# Antibody mutations against a DUF6922 domain-containing protein

The target is a DUF6922 domain-containing protein from Chloroflexota: MSAIPISLKPFFQEYDINKLSAEKDAHTIIERVLQFGNRQEIKWLFSTYASKSIIEWINQFGEDKLPQPHLNFWQIVLDIKDE

The starting antibody Fv, with each chain numbered sequentially: VH: QVQLVQSGAEVKKPGSSVKVSCKASGGNFSKHKIGWVRQAPGQGLEWVGSVIPLFGFTNYARKFQGRVTITADKSSNIAYMELTSLRFEDTAVYYCARSGRYRDSSGSVYYTLAMEVWGQGTTVTVSS VL: QSALTQPPSASGSPGQSVTISCTGTYNDVDLIDFVSWYQQHAGKVPKLMIFEVSKRPSGVPDRFSGSKSGNTASLTVSGLQAEDEADYYCSSFDFADFSFVFGGGTKLTVL

Folding the sequences together gives this model.
């Protein structure tokens, strides 16, 4: 798995980003990159995790974890759900 | 029934620009992806770029980056593709296409990543 | 160079089955999971036949089917008819760049 981009550090202030694991901490990383990531960090996310896994995460946790308009944006971009 | 109606054929000189319009009628436009696909004579389909009108979210094929601008007017349901610095190899039919909607067996509706509704095409000829 | 590779031609006799392949590049494991297929008759606009590997839009006959195995998606046309003679393009979506890609197309001839 790719190293976590250091540019994400501001969004993980309660963690030591050097100790985060893309494998172990996937849930938190997916949540914060989908909410706060810039285009390059989003590219890293989709290069690091299978797209089906990210889609499944949004389907399972998106309503609780992603505020609008972020949820609606990802639903349209990824062809997940209308409304 | 959704229809995409494109602007008419254009004949342009090298180095000039062309702006093709695509108007959606009979359906929702703003939440769909609107893509632009071209086909040179005797050649295959080539993606140019796309926009999601609701967010103004655009993506361009690397080949066209810097020469293409895709925009949309949500209120009028019109998308535009402008290609600048035209070359002879830009001679092609330019299609707009809208992403589809899919209803599964449970009744849930999804927007697809595929281009389901296609415009009639706009022939752009670059000639001196 | 397209990230999706198709054979330039395929052929079959009426009533037979023909399969057209669409092979993705090596390390893009998600590319094949979102393949769509388009049919284009000469002088006509493309028509969506299959999306998300195996799903058919309303109005597409069930003799058109899609599948995948490994890094290859396939379009199978069974019960081949004269009107199936057309160009067929695979396409997919690259989630890292939010871009579409088309294969080079396959000319299907009905013998």
């Amino acid at each position: 798995m790719s190293a976590i981009p250091i540019s994400l550090k501001p969004f993980f202030q309660e963690y030591d980003i050097n100790k985060l694991s893309a494998e172990k901490d996937a849930h938190t990383i997916i949540e914060r990159v989908l909410q706060f990531g810039n285009r390059q960090e989003i590219k890293w996310l989709f290069s690091t995790y299978a797209s089906k896994s990210i889609i499944e995460w949004i389907n399972q946790f998106g309503e609780d974890k992603l505020p609008q308009p972020h949820l609606n944006f990802w639903q349209i971009v990824l062809d997940i759900k209308d409304e | 029934q959704v229809q995409l109606v494109q602007s008419g054929a254009e004949v342009k000189k090298p180095g000039s620009s062309v702006k093709v319009s695509c108007k959606a009628s009979g359906g929702n436009f703003s939440k769909h992806k609107i893509g632009w696909v071209r086909q040179a004579p005797g050649q295959g389909l080539e993606w140019v770029g796309s926009v999601i009108p609701l967010f103004g979210f655009t993506n361009y094929a690397r080949k066209f980056q810097g020469r293409v601008t895709i925009t949309a007017d949500k209120s009028s349901n019109i998308a535009y593709m402008e290609l600048t610095s035209l070359r002879f190899e830009d001679t092609a039919v330019y299609y707009c296409a809208r992403s589809g909607r899919y209803r599964d067996s449970s009744g849930s509706v999804y927007y697809t990543l595929a281009m389901e509704v296609w415009g009639q095409g706009t022939t752009v000829t670059v000639s001196s | 160079q397209s990230a999706l590779t198709q054979p330039p031609s395929a052929s079959g006799s009426p009533g037979q089955s023909v399969t057209i392949s669409c092979t993705g590049t090596y390390n893009d494991v998600d590319l094949i999971d979102f393949v769509s297929w388009y049919q284009q008759h000469a002088g006509k606009v493309p028509k969506l036949m299959i999306f998300e590997v195996s799903k058919r839009p309303s109005g597409v006959p069930d003799r058109f089917s899609g599948s995948k195995s490994g890094n290859t998606a396939s379009l199978t046309v069974s019960g081949l008819q004269a009107e199936d003679e057309a160009d067929y393009y695979c396409s997919s979506f690259d989630f890292a760049d939010f871009s579409f890609v088309f294969g080079g197309g396959t000319k299907l001839t009905v013998l």

Every structure and outcome here comes from computation, and none from measurement.

## Light A96P

Is light A96P predicted to be a gain-of-affinity mutation?

Yes, predicted affinity improves, and this mutant becomes the template for further mutations. The starting antibody has no reliable placement on the target, whereas this one docks with light P96, in CDR-L3, against target F46. Proline may stiffen the loop in a useful shape while offering the aromatic ring a nonpolar surface.

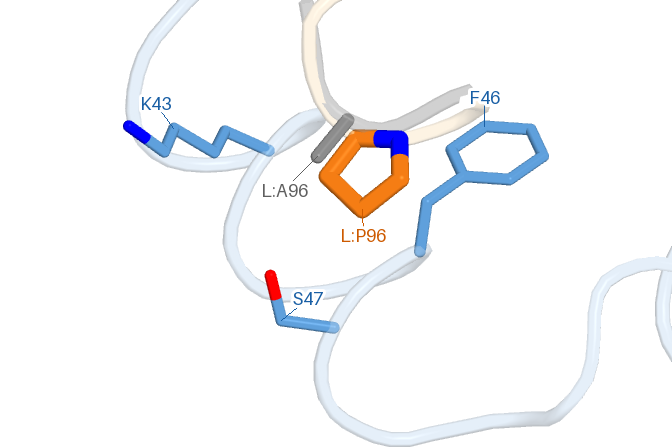
Light A96P near target K43, F46 and S47, with the old side chain gray, the new one orange and target residues blue. Here and below, any dashes link polar atoms that lie close in one sampled model; the text follows the consensus of the predictions, so the two can differ.

## Heavy F55Y + light P96A

How is heavy F55Y + light P96A predicted to bind: better, worse or equally well?

Far worse. In the template, heavy F55 in CDR-H2 rests against target N72 and F73, and light P96 meets target F46. The mutant has no dependable binding mode. Undoing the helpful proline probably contributes, although the pair does not separate the two effects.

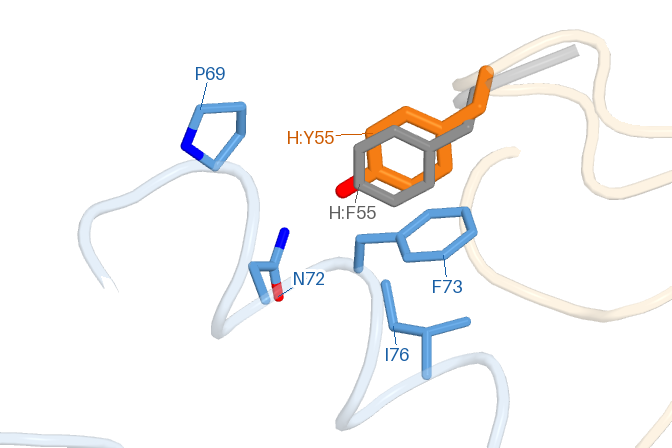
Heavy F55Y, overlaid on the template's pose, near target P69, N72, F73 and I76.

## Heavy T58I

Which way does modelled affinity move with heavy T58I?

It stays about level, so the template keeps threonine. Heavy T58 in CDR-H2 hydrogen-bonds to target R39 through its backbone, while isoleucine only grazes that arginine. The bond may therefore contribute little.

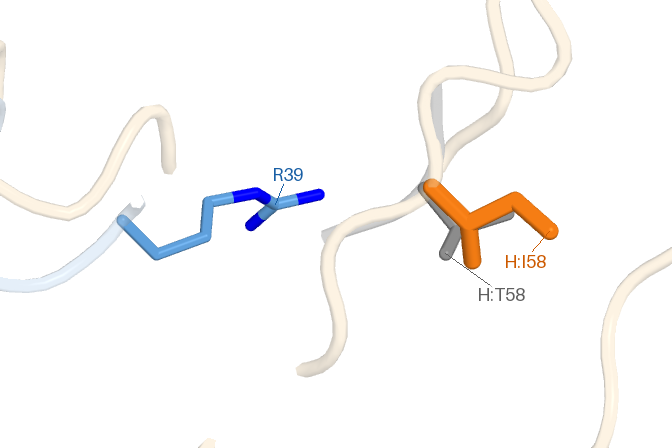
Heavy T58I beside target R39.

## Heavy L113Y + light P96W

If heavy L113Y + light P96W were built, would it be expected to outbind the template?

Probably not; it is predicted to fall far short. Heavy L113 in CDR-H3 lies against target D79 and makes a backbone hydrogen bond to it, while light P96 touches target F46. With two bulky aromatics in their place, the antibody cannot be placed reliably. Crowding or a looser CDR-L3 could be responsible.

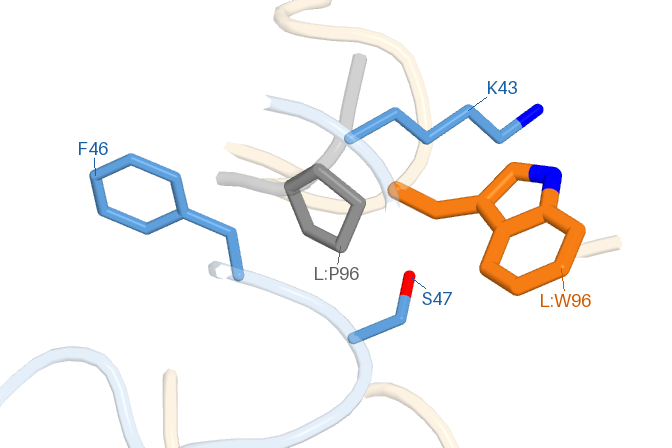
Light P96W, overlaid on the template's pose, near target K43, F46 and S47.

## Heavy K33F + heavy F55N

Can you tell whether heavy K33F + heavy F55N improves or worsens predicted binding?

It worsens it greatly, leaving no convincing complex. Heavy K33 in CDR-H1 hydrogen-bonds to the backbone of target I76 and V77, which a phenylalanine side chain cannot do. Asparagine at heavy 55 also removes the ring that meets target N72 and F73. Either loss could matter.

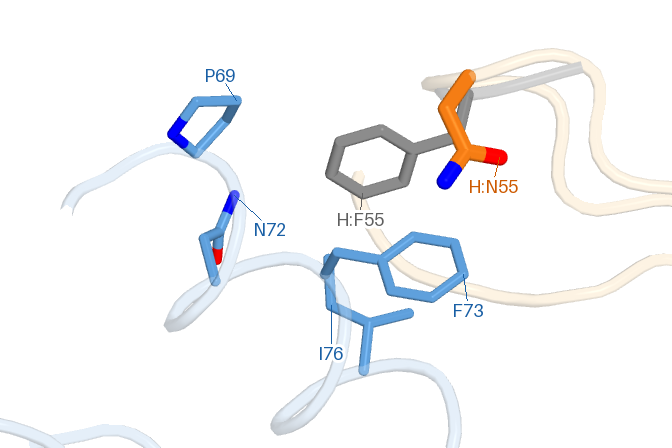
Heavy F55N, overlaid on the template's pose, near target P69, N72, F73 and I76.

## Heavy F55Y

Is heavy F55Y alone expected to increase affinity?

No; a decrease is expected. Phenylalanine fits against target N72 and F73, but with tyrosine the docking becomes uncertain. The only addition is a hydroxyl, which suggests that the ring's tip lacks either room or a hydrogen-bond partner.

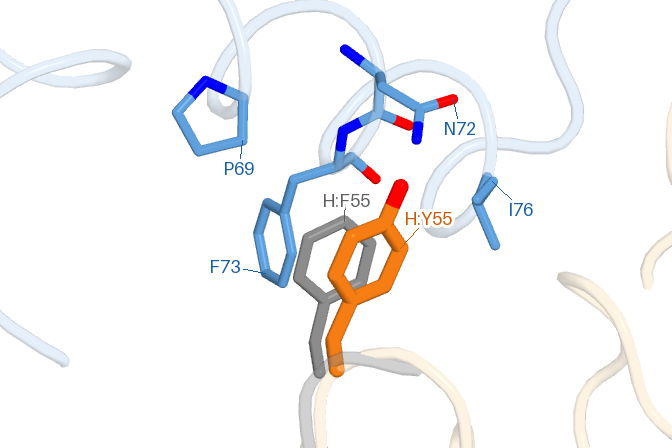
Heavy F55Y, overlaid on the template's pose, beside target P69, N72, F73 and I76.

## Heavy Y110L + light D97P

Does heavy Y110L + light D97P bring a predicted gain in affinity?

No, computed affinity drops sharply, and no clear binding mode remains. Heavy Y110 in CDR-H3 leans on target K81, and light D97 in CDR-L3 forms a salt bridge with target K43. The pair removes both the ring and the charge, and a second consecutive proline may distort CDR-L3.

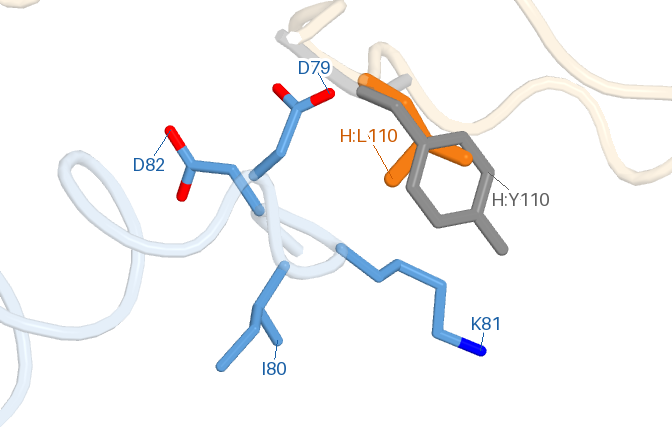
Heavy Y110L, overlaid on the template's pose, near target D79, I80, K81 and D82.

## Heavy F57Y + light D33T

Is heavy F57Y + light D33T modelled as a better, worse or equivalent binder?

A much worse one, with no trustworthy placement. Heavy F57 in CDR-H2 sits against target R39, F73 and V77, where a hydroxyl may be hard to accommodate. Light D33 in CDR-L1 makes a salt bridge with target K52, which neutral threonine cannot replace. Neither mutation can be singled out.

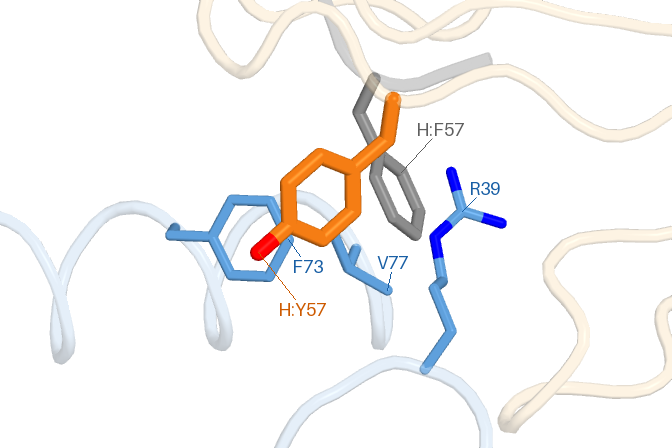
Heavy F57Y, overlaid on the template's pose, near target R39, F73 and V77.

## Heavy F57I + light P96Y

In which direction does heavy F57I + light P96Y move predicted affinity?

Steeply downward. The mutant gives up the flat ring against target R39, F73 and V77 along with the proline against target F46, and it no longer docks convincingly. Both replacements offer nonpolar surface, so shape or loop rigidity may be what is missing.

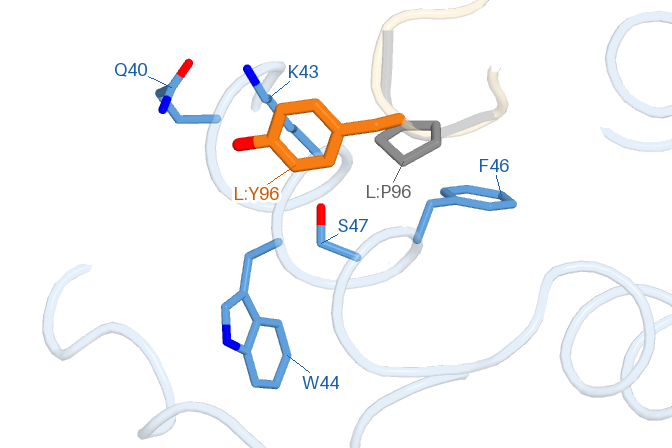
Light P96Y, overlaid on the template's pose, near target K43, W44, F46 and S47.

## Light F98V

Assuming light F98V were made, would it be expected to beat the template?

Probably not; its predicted binding is far weaker. Light F98 in CDR-L3 reaches a hydrophobic patch formed by target I42, F46, W74 and V77. Short, beta-branched valine may be unable to reach it, and the mutant finds no settled position.

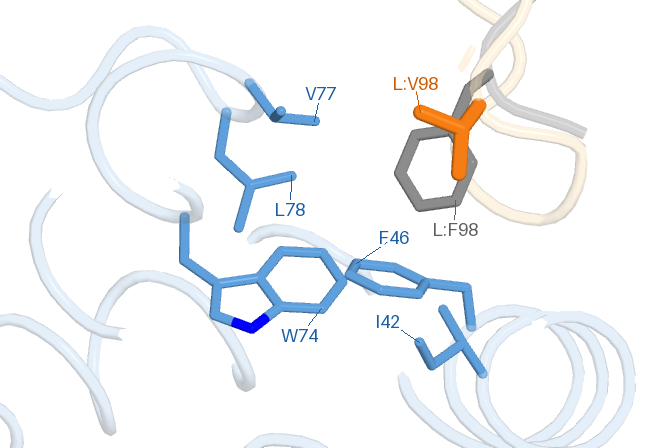
Light F98V near target I42, F46, W74, V77 and L78.

## Heavy Y111R

Does heavy Y111R improve or worsen computed binding?

It improves it, and the mutation joins the template. Tyrosine at this CDR-H3 position only brushes target D79 and D82. Arginine lies against both and forms a salt bridge with target D82, so a long, positive side chain seems to suit this acidic loop.

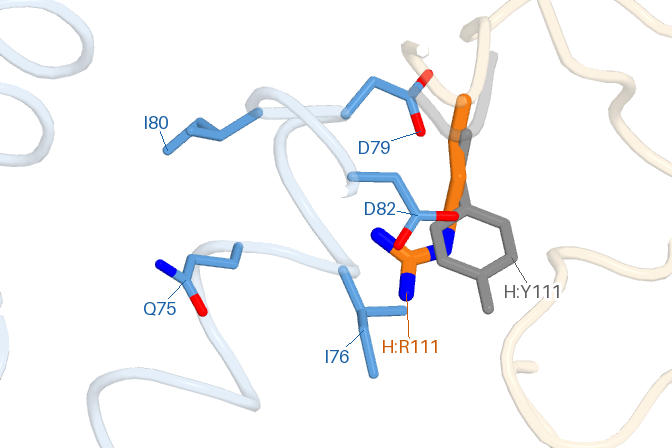
Heavy Y111R near target Q75, I76, D79, I80 and D82.

## Heavy G100P

Is heavy G100P expected to raise affinity for the target?

No; a large decrease is expected. Heavy G100 in CDR-H3 has no lasting contact with the target, so contacts do not explain why the mutant fails to dock reliably. Proline may restrict the loop's backbone unfavorably in this template.

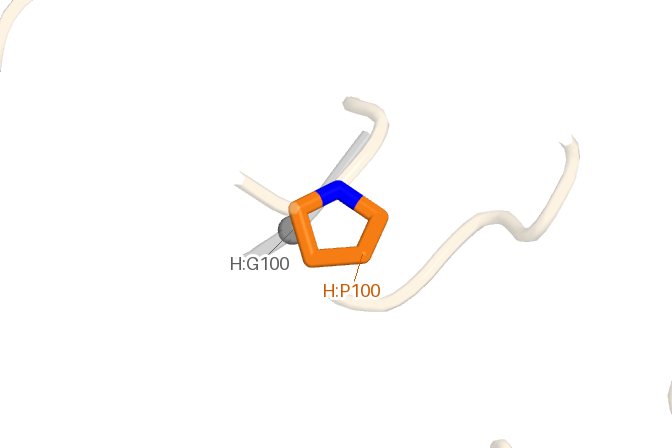
Heavy G100P, overlaid on the template's pose, with no target residue close enough to draw.

## Light P57T + light F98L

Is light P57T + light F98L predicted to be a gain-of-affinity pair?

Yes, predicted affinity improves, and both are carried forward. Light 57, in CDR-L2, makes no consistent contact before or after. Light L98 keeps target W74 and V77 but releases I42 and F46. Leucine reaches farther than valine, which may explain why it is accommodated.

Elsewhere, heavy F55 gains contact with target P69, heavy L113 with target L78, and light D30 with target A50. Heavy K31, F57 and S108 lose their packing against target I76, V77 and K81, respectively. The antibody appears to resettle, and neither mutation can be credited alone.

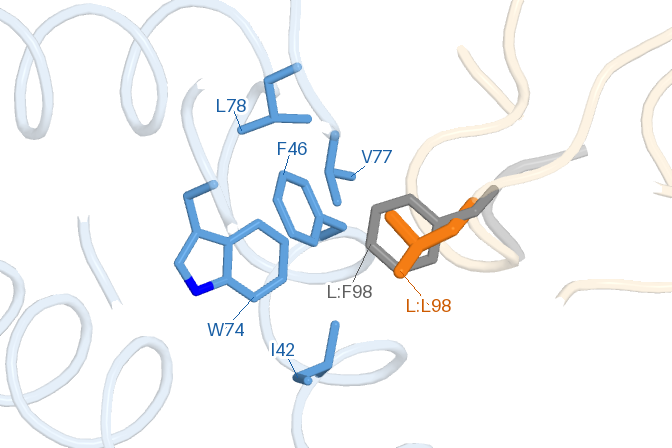
Light F98L near target I42, F46, W74, V77 and L78.

## Light F34I

Does light F34I give a better, worse or equivalent predicted binder?

A worse one. Light F34 in CDR-L1 covers target K52 and I55, whereas isoleucine holds neither, and neighboring light D33 stops packing against target K52. The ring's reach seems to support this part of the interface.

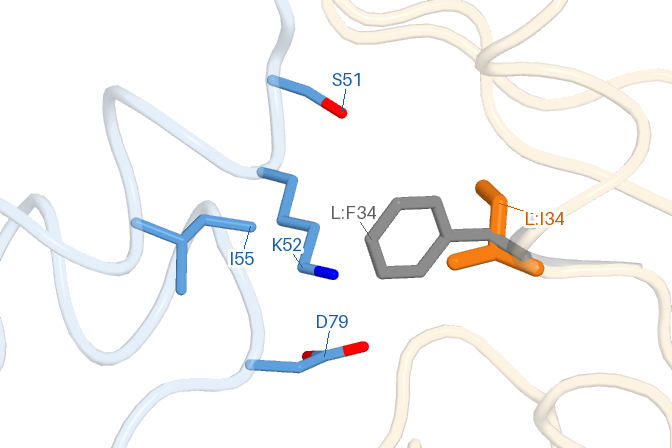
Light F34I near target S51, K52, I55 and D79.

## Light P96T

Where does modelled affinity go with light P96T?

Far downward. Light P96 now touches target K43 and F46, and threonine keeps both while adding target S47. The contacts do not account for the drop, which may instead reflect the loss of proline's backbone constraint.

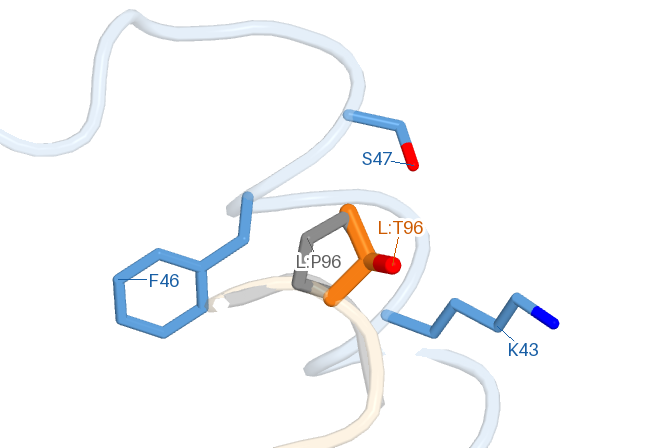
Light P96T near target K43, F46 and S47.

## Light P96S

Would light P96S, if built, be expected to bind better than the template?

Probably not; it is predicted to trail by a wide margin. Proline rests against target K43 and F46, while serine merely skims them and target S47. Since threonine keeps the contacts and also fares poorly, loop shape is the likelier shared cause.

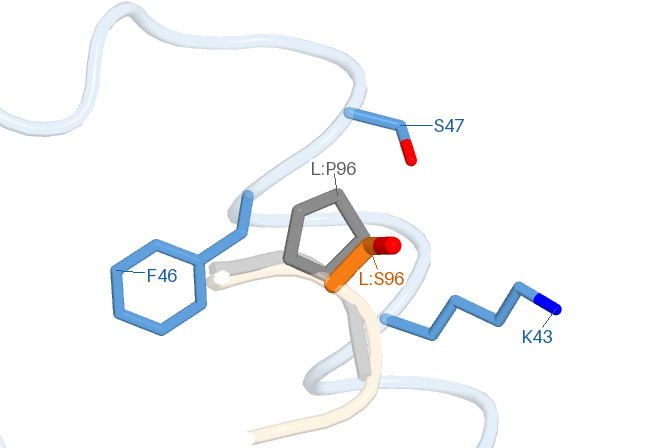
Light P96S near target K43, F46 and S47.

## Heavy G100P + heavy V109R

Can you tell whether heavy G100P + heavy V109R helps or harms predicted binding?

It helps, and both CDR-H3 mutations enter the template. Heavy V109 touches target D82 and shares a backbone hydrogen bond with it. Arginine loses that bond but lies along both target K81 and D82, and heavy P100 lightly touches target D79. Heavy G100P alone is harmful in an earlier template, so its effect may depend on the arginine or on the intervening light mutations.

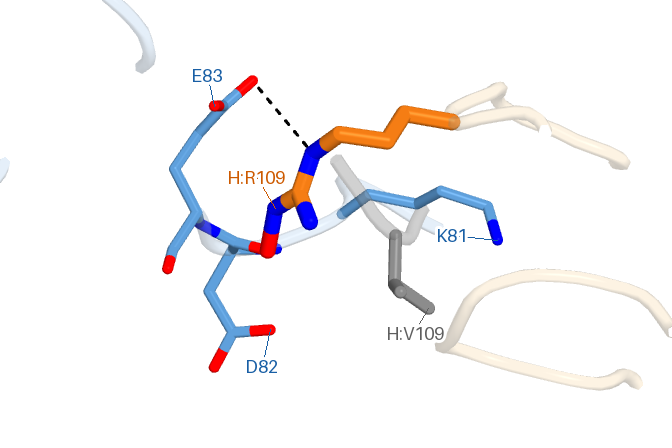
Heavy V109R near target K81, D82 and E83, with the preceding template overlaid on the mutant's pose.

## The resulting antibody

The best design carries heavy G100P + V109R + Y111R and light P57T + A96P + F98L. It has a confidently modelled interface and is predicted to bind far better than the starting antibody.

Its sequence: VH: QVQLVQSGAEVKKPGSSVKVSCKASGGNFSKHKIGWVRQAPGQGLEWVGSVIPLFGFTNYARKFQGRVTITADKSSNIAYMELTSLRFEDTAVYYCARSPRYRDSSGSRYRTLAMEVWGQGTTVTVSS VL: QSALTQPPSASGSPGQSVTISCTGTYNDVDLIDFVSWYQQHAGKVPKLMIFEVSKRTSGVPDRFSGSKSGNTASLTVSGLQAEDEADYYCSSFDFPDLSFVFGGGTKLTVL

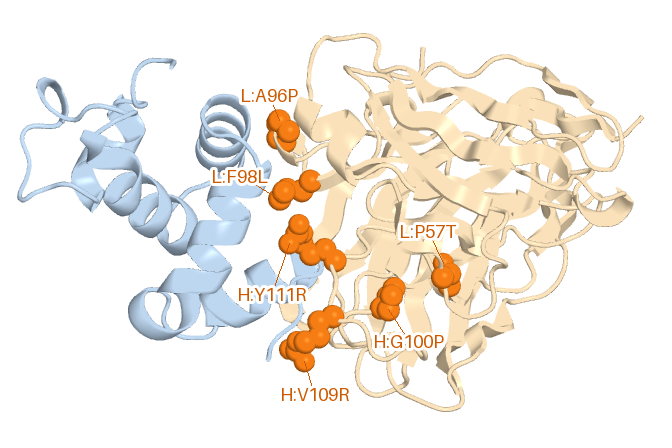
The whole final complex, with the target pale blue, the antibody pale orange and side chains that differ from the start as orange spheres.

## What this target wants from a binder

The predictions favor closely fitted nonpolar side chains on the target's helices. Heavy F55 and F57 meet target F73, light F34 and F95 meet target I55, and light L98 meets target W74 and V77. Light 96, beside target F46, does best with proline.

Polar contacts complete the modelled interface. Acidic light D33 and D97 pair with target K52 and K43, light D30 hydrogen-bonds to target S51, and heavy K33 to the backbone of target V77. Near target D79 and D82, arginine is favored: heavy R109 and R111 lie along this loop, and heavy R101 supplies the final design's salt bridge to target D82.

The predictions argue against replacing light P96, shortening light 98 to valine, putting isoleucine at light 34 or adding a hydroxyl to heavy F55. Removing the charges at heavy 33, light 33 or light 97 also looks risky, though that evidence comes only from paired mutations. Proline at heavy 100 is supported only together with the other mutations of the final design.